The target is small ribosomal subunit protein eS17: MGNIRQTHIKNIAFRLVENYGDVFTTDFDKNKLLVSQYTTIEGKVIRNRVAGYVTRKIRYPKLI

The starting binder is an antibody Fv: VH: QVQLKESGPGLVQPSQTLSLTCTVSGFSLTNYEFNWVRQATGRGLEWMGGVFRFGYENYNSALKSRLTITRDTSKSQVFLKMHSLQSEDTATYYCARSSDGEYYILDYMDAWGQGTTVTVSS VL: DIQMTQSPASLSASLGETVTIECRASEDINNYLAWYQQKPGKSPQLLIYNANKLETGVPSRFSGSGSGTQYSLKINSLQSEDVASYFCQHTYRFPYTFGGGTKLELK

Predicted complex (target, then binder):
């Protein structure tokens, strides 16, 4: 179906940080635009969820 | 139609610098990611590095100290420059475009150039 | 770096046989794995992405399977045009390393 599982959303975010960590920041609003630029995601819901995990991973690398 | 074509010198001497050009056509460079991959004759494929969306670069750590990959979007070209060549750098060099899978990241190489062979004479 | 170990290094098989090529990753790559076919004298071409998804135009006799650290490419009913070298590649994180390749020949 078109729905993506929550574990896939988390894995997308962690792969973005692993590969493109220099690009992302602690600012969620900037990160959601960057997620659109570095992925093929078109929907706001998936984009924002990925950006949330990216932002948390940048802010708190040891907790995740 | 999508095309990638590598060009550069066929024969170089040890310690010299390799410069390769990948010229692309049939699609816009802006939203795609590009890789250089090499293959010694009869051997495996080695990912060298790439230039990614909005100019981000990453390199195989074994090659990083002597390798630079860049792009010029206005010329539809991607470049490889590698200094301090040795005989083990003899290979066919490919450029390849990335596409996404189910998971939205451009990480599968769905279009490859024909390759250009570089021989490093001793 | 994640290392990819591919087996066998070479393989001879007859037309119509089923063959299997194995690929092992040094750590869990979560199905971020591709298979490429390289026919003699040609560039590689993508066969399988995401471990088990066929690229457009790839015959259904090709299939991919596996998870975690263990992955396989299967070719059912071998055809003469399947003579090629086959490579796995992980795409979990940079560097996107390849397996050592498997050269498939006809008997």
């Amino acid at each position: 179906m078109g729905n993506i599982r929550q574990t896939h959303i988390k894995n997308i975010a962690f792969r973005l940080v692993e590969n493109y960590g220099d690009v992302f920041t602690t600012d969620f609003d900037k990160n959601k635009l960057l997620v659109s630029q570095y992925t093929t995601i078109e929907g706001k819901v998936i984009r924002n969820r990925v950006a949330g995990y990216v932002t948390r991973k940048i802010r708190y690398p040891k907790l995740i | 139609q999508v095309q990638l074509k590598e060009s550069g010198p066929g024969l170089v001497q040890p310690s010299q610098t390799l410069s390769l050009t990948c010229t692309v056509s049939g699609f816009s460079l802006t939203n795609y990611e590009f890789n250089w991959v090499r293959q010694a004759t009869g051997r495996g494929l080695e990912w060298m590095g790439g230039v990614f969306r909005f100019g981000y670069e990453n390199y195989n750590s074994a090659l990083k100290s002597r390798l630079t990959i860049t792009r010029d979007t206005s010329k539809s070209q991607v470049f490889l420059k590698m200094h301090s060549l040795q005989s083990e750098d003899t290979a066919t060099y490919y450029c390849a475009r990335s596409s996404d899978g189910e998971y939205y990241i451009l990480d599968y190489m769905d279009a490859w150039g024909q390759g250009t062979t570089v021989t490093v004479s001793s | 770096d994640i290392q990819m170990t591919q087996s066998p290094a070479s393989l001879s098989a007859s037309l119509g046989e089923t063959v299997t090529i194995e690929c092992r990753a040094s750590e869990d790559i979560n199905n971020y794995l591709a298979w490429y076919q390289q026919k003699p004298g040609k560039s590689p071409q993508l066969l399988i992405y995401n471990a088990n998804k066929l690229e457009t135009g790839v015959p259904s006799r090709f299939s991919g399977s596996g998870s975690g650290t263990q992955y396989s490419l299967k070719i059912n009913s071998l055809q003469s045009e399947d003579v090629a070298s086959y490579f796995c590649q992980h795409t979990y994180r940079f560097p996107y390393t390849f397996g050592g390749g498997t050269k498939l020949e006809l008997k």

The site comprises a helical stretch of the target from H8 to V23 and a segment from Q37 to I41 that passes from helix into loop. CDR-H2 lies against target Y20 and Y38, CDR-H3 spans I12, R15 and T40, and the light chain meets R15, E18 and N19. Numbering is sequential along each chain and follows no antibody scheme. All structures and outcomes come from comparing computed models, not from measurement. Each trial is judged against the parent, the best design so far.

## Trial 1

The predicted verdict on heavy-chain D100->T + Y103->F + Y104->S + I105->D is greatly reduced binding. No reliable pose emerges. In the parent, Y104 and I105 cover target I12, I41 and L16, so a small polar side chain and a charge probably suit this hydrophobic patch poorly.

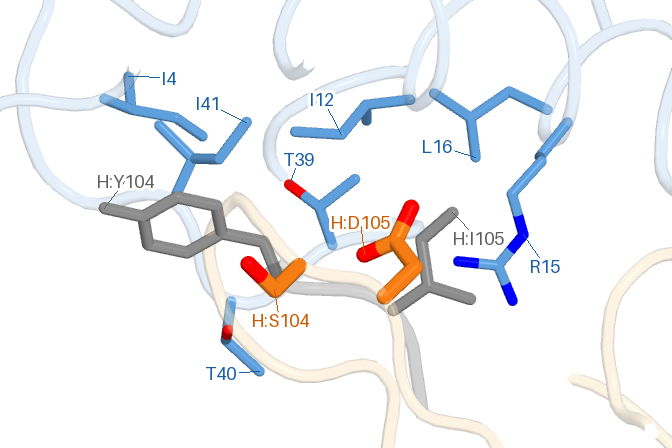
Heavy-chain Y104->S + I105->D overlaid on the parent's pose, with old side chains gray, new ones orange, and target residues including I12, L16 and I41 blue. Here and below, any dashes link polar atoms that lie close in one sampled model; the text counts only contacts that most of the models share.

## Trial 2

If heavy-chain Y56->W + Y104->Q + L106->V and light-chain F94->L are made, the binder is expected to bind far worse. The variant cannot be placed with confidence. It may suffer from disturbing two regions at once, since the parent's Y56 and F94 touch target N19 and Y20, while Y104 and L106 touch T40.

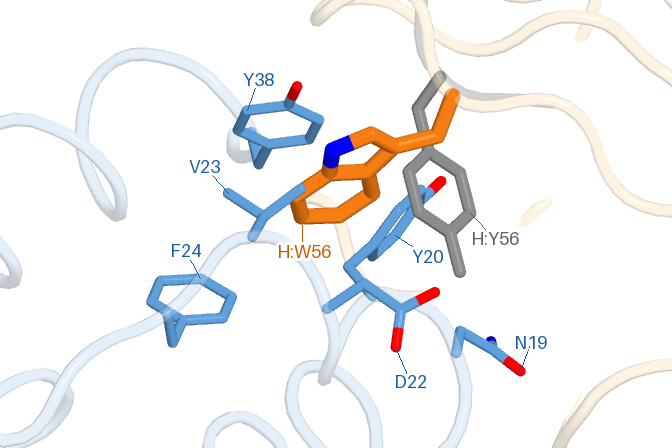
Heavy-chain Y56->W on the parent's pose, near target N19, Y20 and V23.

## Trial 3

The predicted effect on affinity of heavy-chain F54->M + Y56->H + Y103->Q and light-chain T91->V is beneficial. M54 still rests against target Q37 and Y38, and V91 keeps the backbone hydrogen bond to R15, but H56 and Q103 make less contact than the tyrosines did. Heavy-chain Y104 shifts its packing from target I4 and T40 to H8, and light-chain N30 reaches N11. These mixed changes do not clearly explain the gain. The variant becomes the parent.

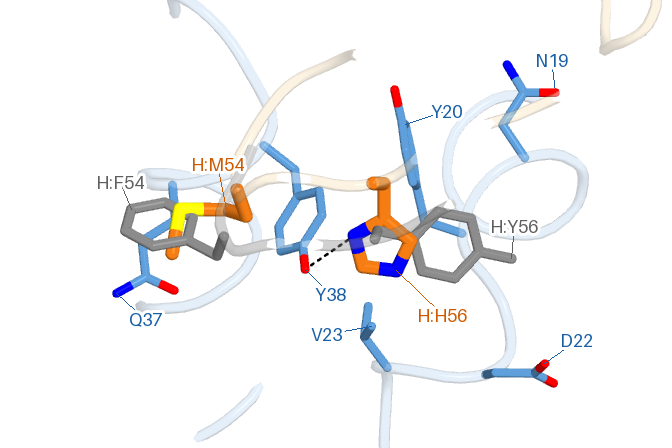
Heavy-chain F54->M + Y56->H beside target Y20, Q37 and Y38.

## Trial 4

Owing to heavy-chain M54->L + Y104->W and light-chain N30->F + Y32->M, the modelled complex weakens. All four positions keep their partners, and W104 adds target R5 and I46, although heavy-chain L106 leaves T40. The larger ring may displace its loop, but the cause is uncertain.

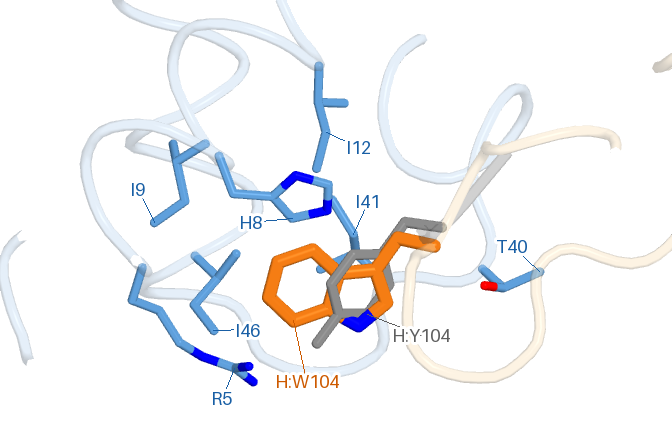
Heavy-chain Y104->W among target R5, H8, I12, I41 and I46.

## Trial 5

Bearing heavy-chain R53->Q and light-chain N30->D + Y92->E, the binder is predicted to bind much less strongly. Its pose is unresolved. The parent's R53 lies against target Y38 and its Y92 against F14 and R15, packing that shorter polar side chains probably cannot replace.

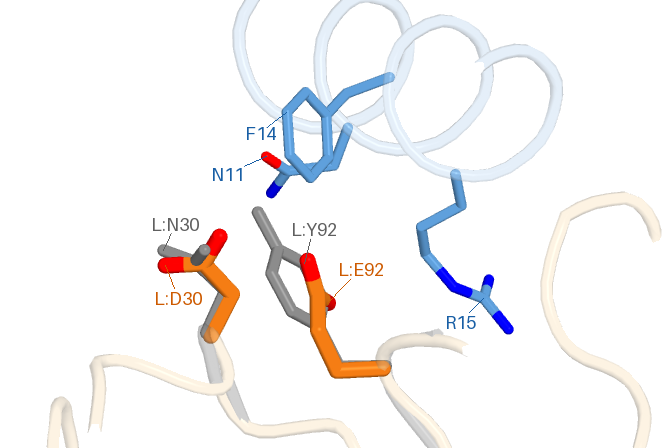
Light-chain N30->D + Y92->E on the parent's pose, near target N11, F14 and R15.

## Trial 6

When heavy-chain H56->I and light-chain N30->Y + R93->H are introduced into the parent, predicted binding is weakened. Contacts with target Y20, N11 and E18 persist, and I56 adds Y38, so packing does not explain the loss. Removing a positive charge near E18 may contribute.

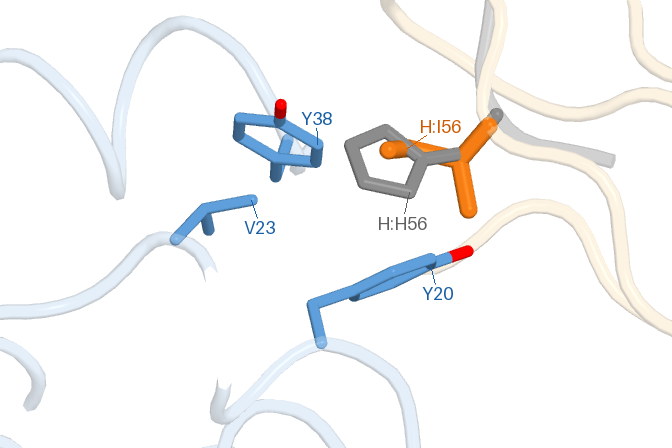
Heavy-chain H56->I beside target Y20, V23 and Y38.

## Trial 7

The computed verdict on heavy-chain F52->V + R53->S + I105->L and light-chain Y92->S is sharply reduced binding. No dependable pose is found. The serines probably forfeit packing against target Y38 and F14, and leucine's different branching may fit R15 and L16 less well.

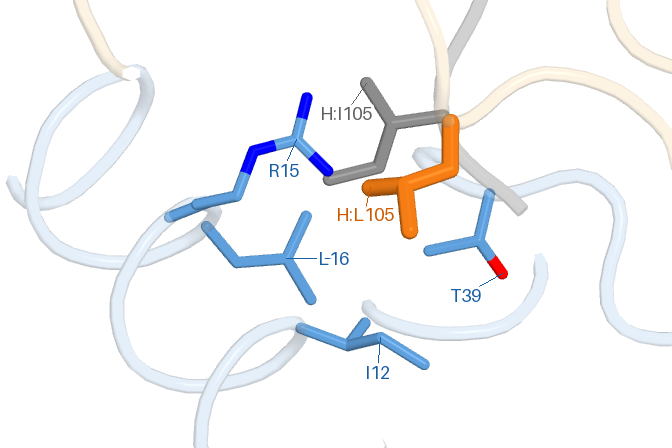
Heavy-chain I105->L on the parent's pose, near target I12, R15 and L16.

## Trial 8

If heavy-chain G55->N + H56->Y and light-chain Y92->W are made, the binder is expected to bind better. The restored Y56 hydrogen-bonds to target D22 and the N19 backbone while packing against Y20, V23 and Y38. W92 keeps target F14 and R15 and takes over N11 from light-chain N30. N55 makes no lasting contact. The larger rings plausibly supply the gain, though neither is tested alone. This variant becomes the parent.

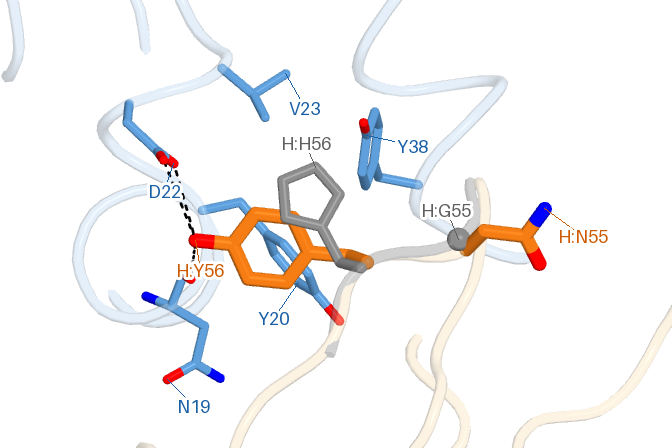
Heavy-chain G55->N + H56->Y with target N19, Y20, D22, V23 and Y38.

## Trial 9

The expected effect on affinity of heavy-chain Y56->W and light-chain N30->A + W92->L + F94->N is strongly detrimental. The pose is uncertain, but W56 lacks tyrosine's hydroxyl, and the light chain loses rings that covered target F14 and Y20. Either could matter.

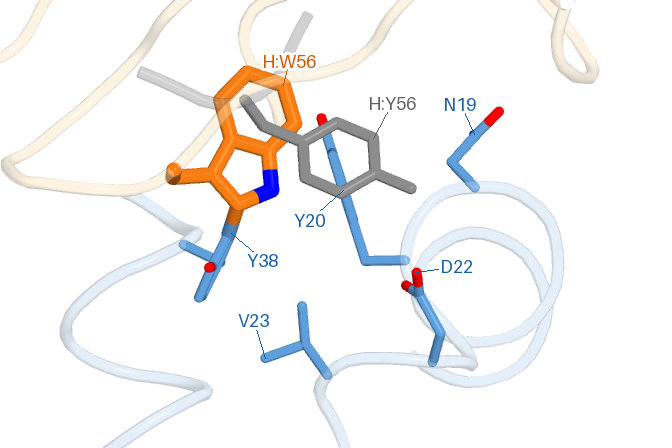
Heavy-chain Y56->W near target N19, Y20 and D22.

## Trial 10

Owing to heavy-chain F52->Y + R53->P + Q103->N + Y104->F, the predicted complex weakens greatly. No convincing pose remains. Proline cannot reproduce the hydrogen bonds from R53 to the backbone of target Q37 and T39, so the conservative change at Y104 need not be responsible.

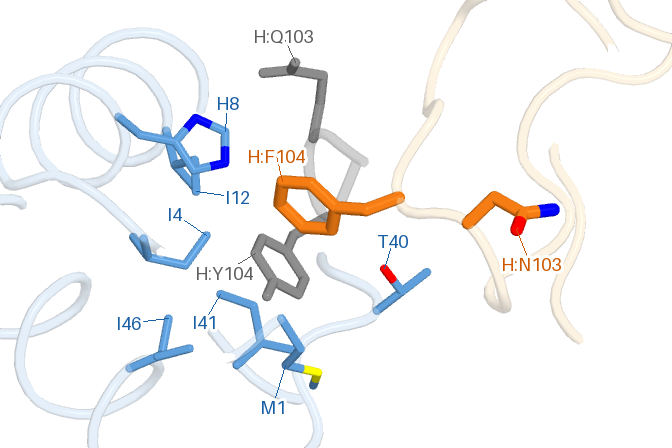
Heavy-chain Q103->N + Y104->F on the parent's pose, near target H8, I12 and T40.

## Trial 11

Bearing light-chain Y32->A + F94->W + Y96->F, the binder is predicted to bind less strongly. W94 preserves the old contacts, but A32 gives up target N11 and R15, and F96 lacks the hydroxyl that bonded to N19. Heavy-chain Y56 also loses its bond to N19, suggesting costs in both packing and polar pairing.

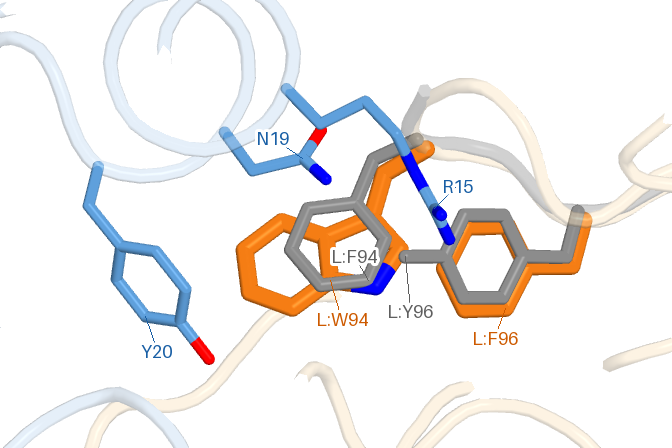
Light-chain F94->W + Y96->F beside target R15, N19 and Y20.

## Trial 12

When heavy-chain Q103->S and light-chain N30->D + F94->L are introduced, predicted binding is essentially unchanged. S103 loses the hydrogen bond to target H8, and L94 only grazes E18 and N19. Meanwhile, D30 bonds to target N11, and heavy-chain E33 and R53 to Y20. Gains and losses appear to cancel, and the parent is retained.

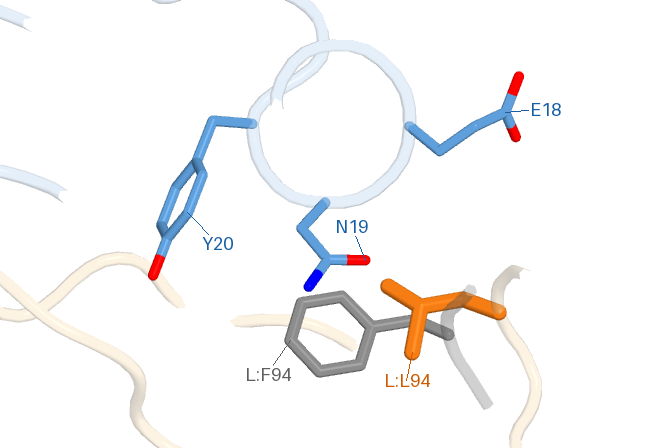
Light-chain F94->L beside target E18, N19 and Y20.

## Trial 13

The predicted verdict on heavy-chain F52->I + Y56->E and light-chain Y32->I is much weaker binding. The variant has no trustworthy pose. E56 would replace a well-packed ring with a negative charge beside target D22, a likely source of repulsion.

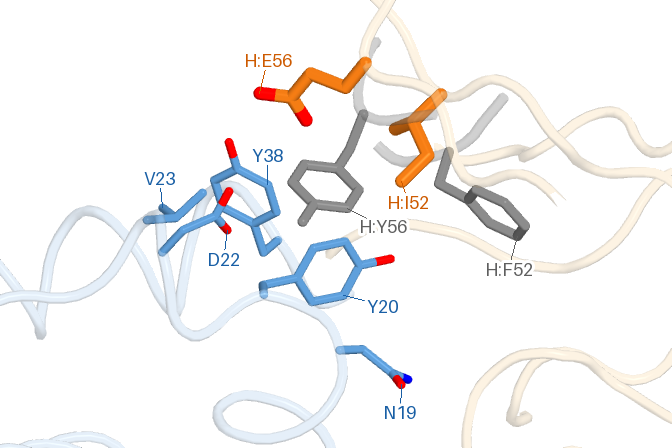
Heavy-chain F52->I + Y56->E on the parent's pose, near target Y20, D22 and Y38.

## Trial 14

If heavy-chain E33->D + R53->H and light-chain N30->D are made, the binder is expected to bind far worse. Its placement is unclear. The parent's E33 hardly meets the target and D30 is tolerated in trial 12, so suspicion falls on H53, probably too short to reach the backbone of target Q37 and T39.

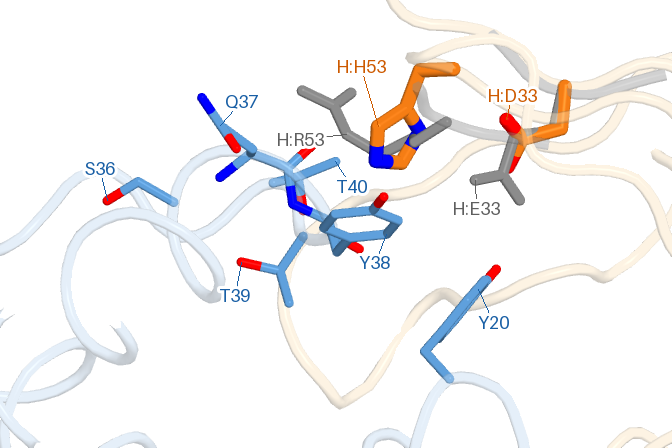
Heavy-chain E33->D + R53->H on the parent's pose, near target Y20, Q37 and T39.

## Trial 15

The computed effect on affinity of heavy-chain F52->T + M54->H + D100->L and light-chain W92->Y is severely detrimental. L100 cannot keep the hydrogen bond to target T40, and Y92 loses N11. Heavy-chain R53 and H54 no longer cover target Y38. New polar contacts with target Q37 and E18 apparently fail to compensate.

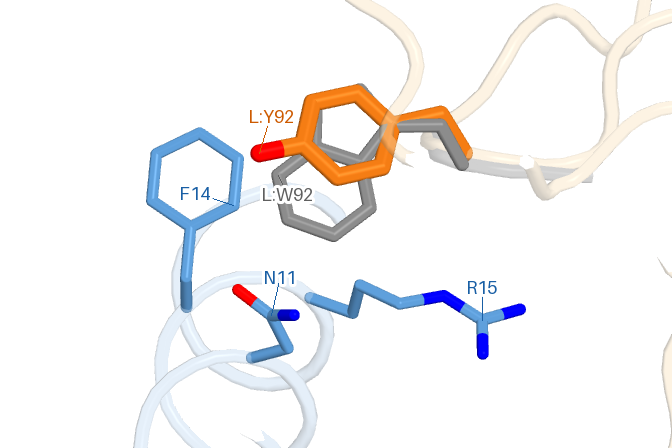
Light-chain W92->Y beside target N11, F14 and R15.

## Trial 16

Owing to heavy-chain L106->E and light-chain Y32->M + F94->P, the modelled complex weakens drastically. No pose is well supported. E106 puts a charge where leucine met target T40, and P94 may distort the backbone that bonds to N19.

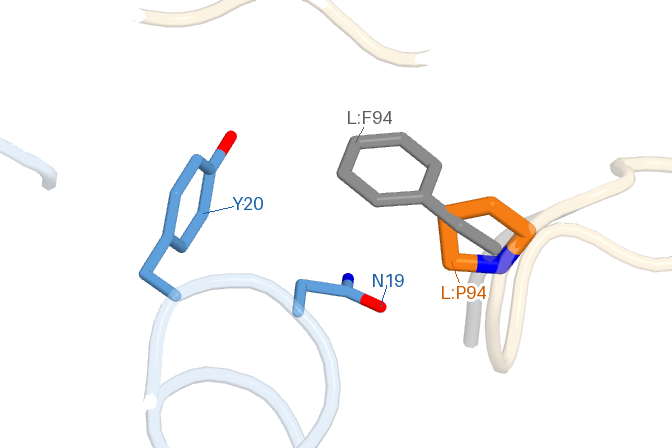
Light-chain F94->P on the parent's pose, near target N19 and Y20.

## Trial 17

Bearing heavy-chain D100->S and light-chain Y32->D + V91->Y + W92->Q, the binder is predicted to bind far less strongly. D32 gains a salt bridge to target R15, but heavy-chain D107 loses its own. Aromatic packing over target N11, F14 and R15 disappears, as do hydrogen bonds to T40 and N19. The new charge thus seems only to relocate an existing bridge.

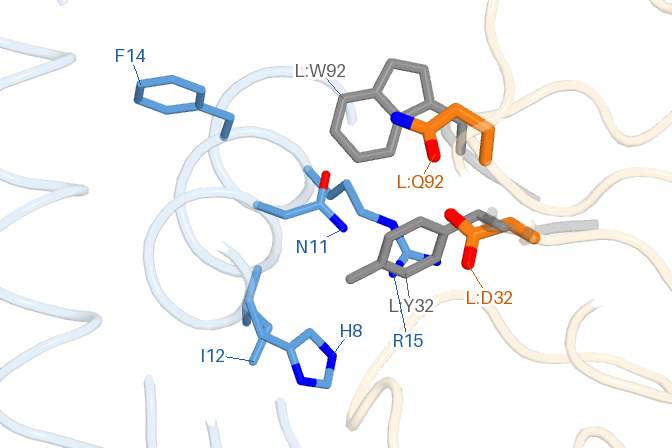
Light-chain Y32->D + W92->Q beside target N11, F14 and R15.

## The resulting design

The best design is that of trial 8: VH: QVQLKESGPGLVQPSQTLSLTCTVSGFSLTNYEFNWVRQATGRGLEWMGGVFRMNYENYNSALKSRLTITRDTSKSQVFLKMHSLQSEDTATYYCARSSDGEQYILDYMDAWGQGTTVTVSS VL: DIQMTQSPASLSASLGETVTIECRASEDINNYLAWYQQKPGKSPQLLIYNANKLETGVPSRFSGSGSGTQYSLKINSLQSEDVASYFCQHVWRFPYTFGGGTKLELK

It carries heavy-chain F54->M + G55->N + Y103->Q and light-chain T91->V + Y92->W. It is predicted to bind far better than the starting Fv, with moderate confidence in the interface.

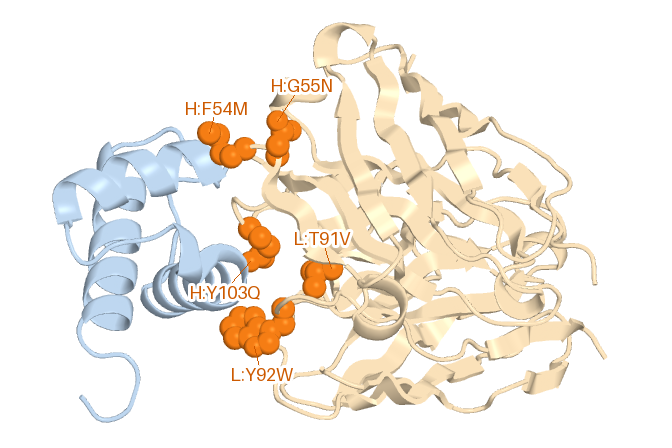
The final complex, with the target pale blue, the binder pale orange, and side chains that differ from the start as orange spheres.

Because substitutions always come in groups, the preferences of single positions remain inferences. On the heavy chain, the predictions favor arginine at 53 to reach the backbone of target Q37 and T39, and tyrosine at 56 to combine packing on Y20 with bonds to N19 and D22. In CDR-H3 they favor Y104, I105 and L106 against target I12, L16, T40 and I41, with aspartates at 100 and 107 pairing with T40 and R15. On the light chain, they favor aromatic Y32 and W92 over target N11, F14 and R15, and the Y96 hydroxyl at N19.

Heavy-chain 54 and 103 and light-chain 30 and 94 accept some variation, whereas every variant replacing heavy-chain F52 fares badly, despite its slight contact. The predictions disfavor shortening heavy-chain R53, placing acids where nonpolar or aromatic side chains pack, and trading rings for small polar residues along the target's N11 to R15 face.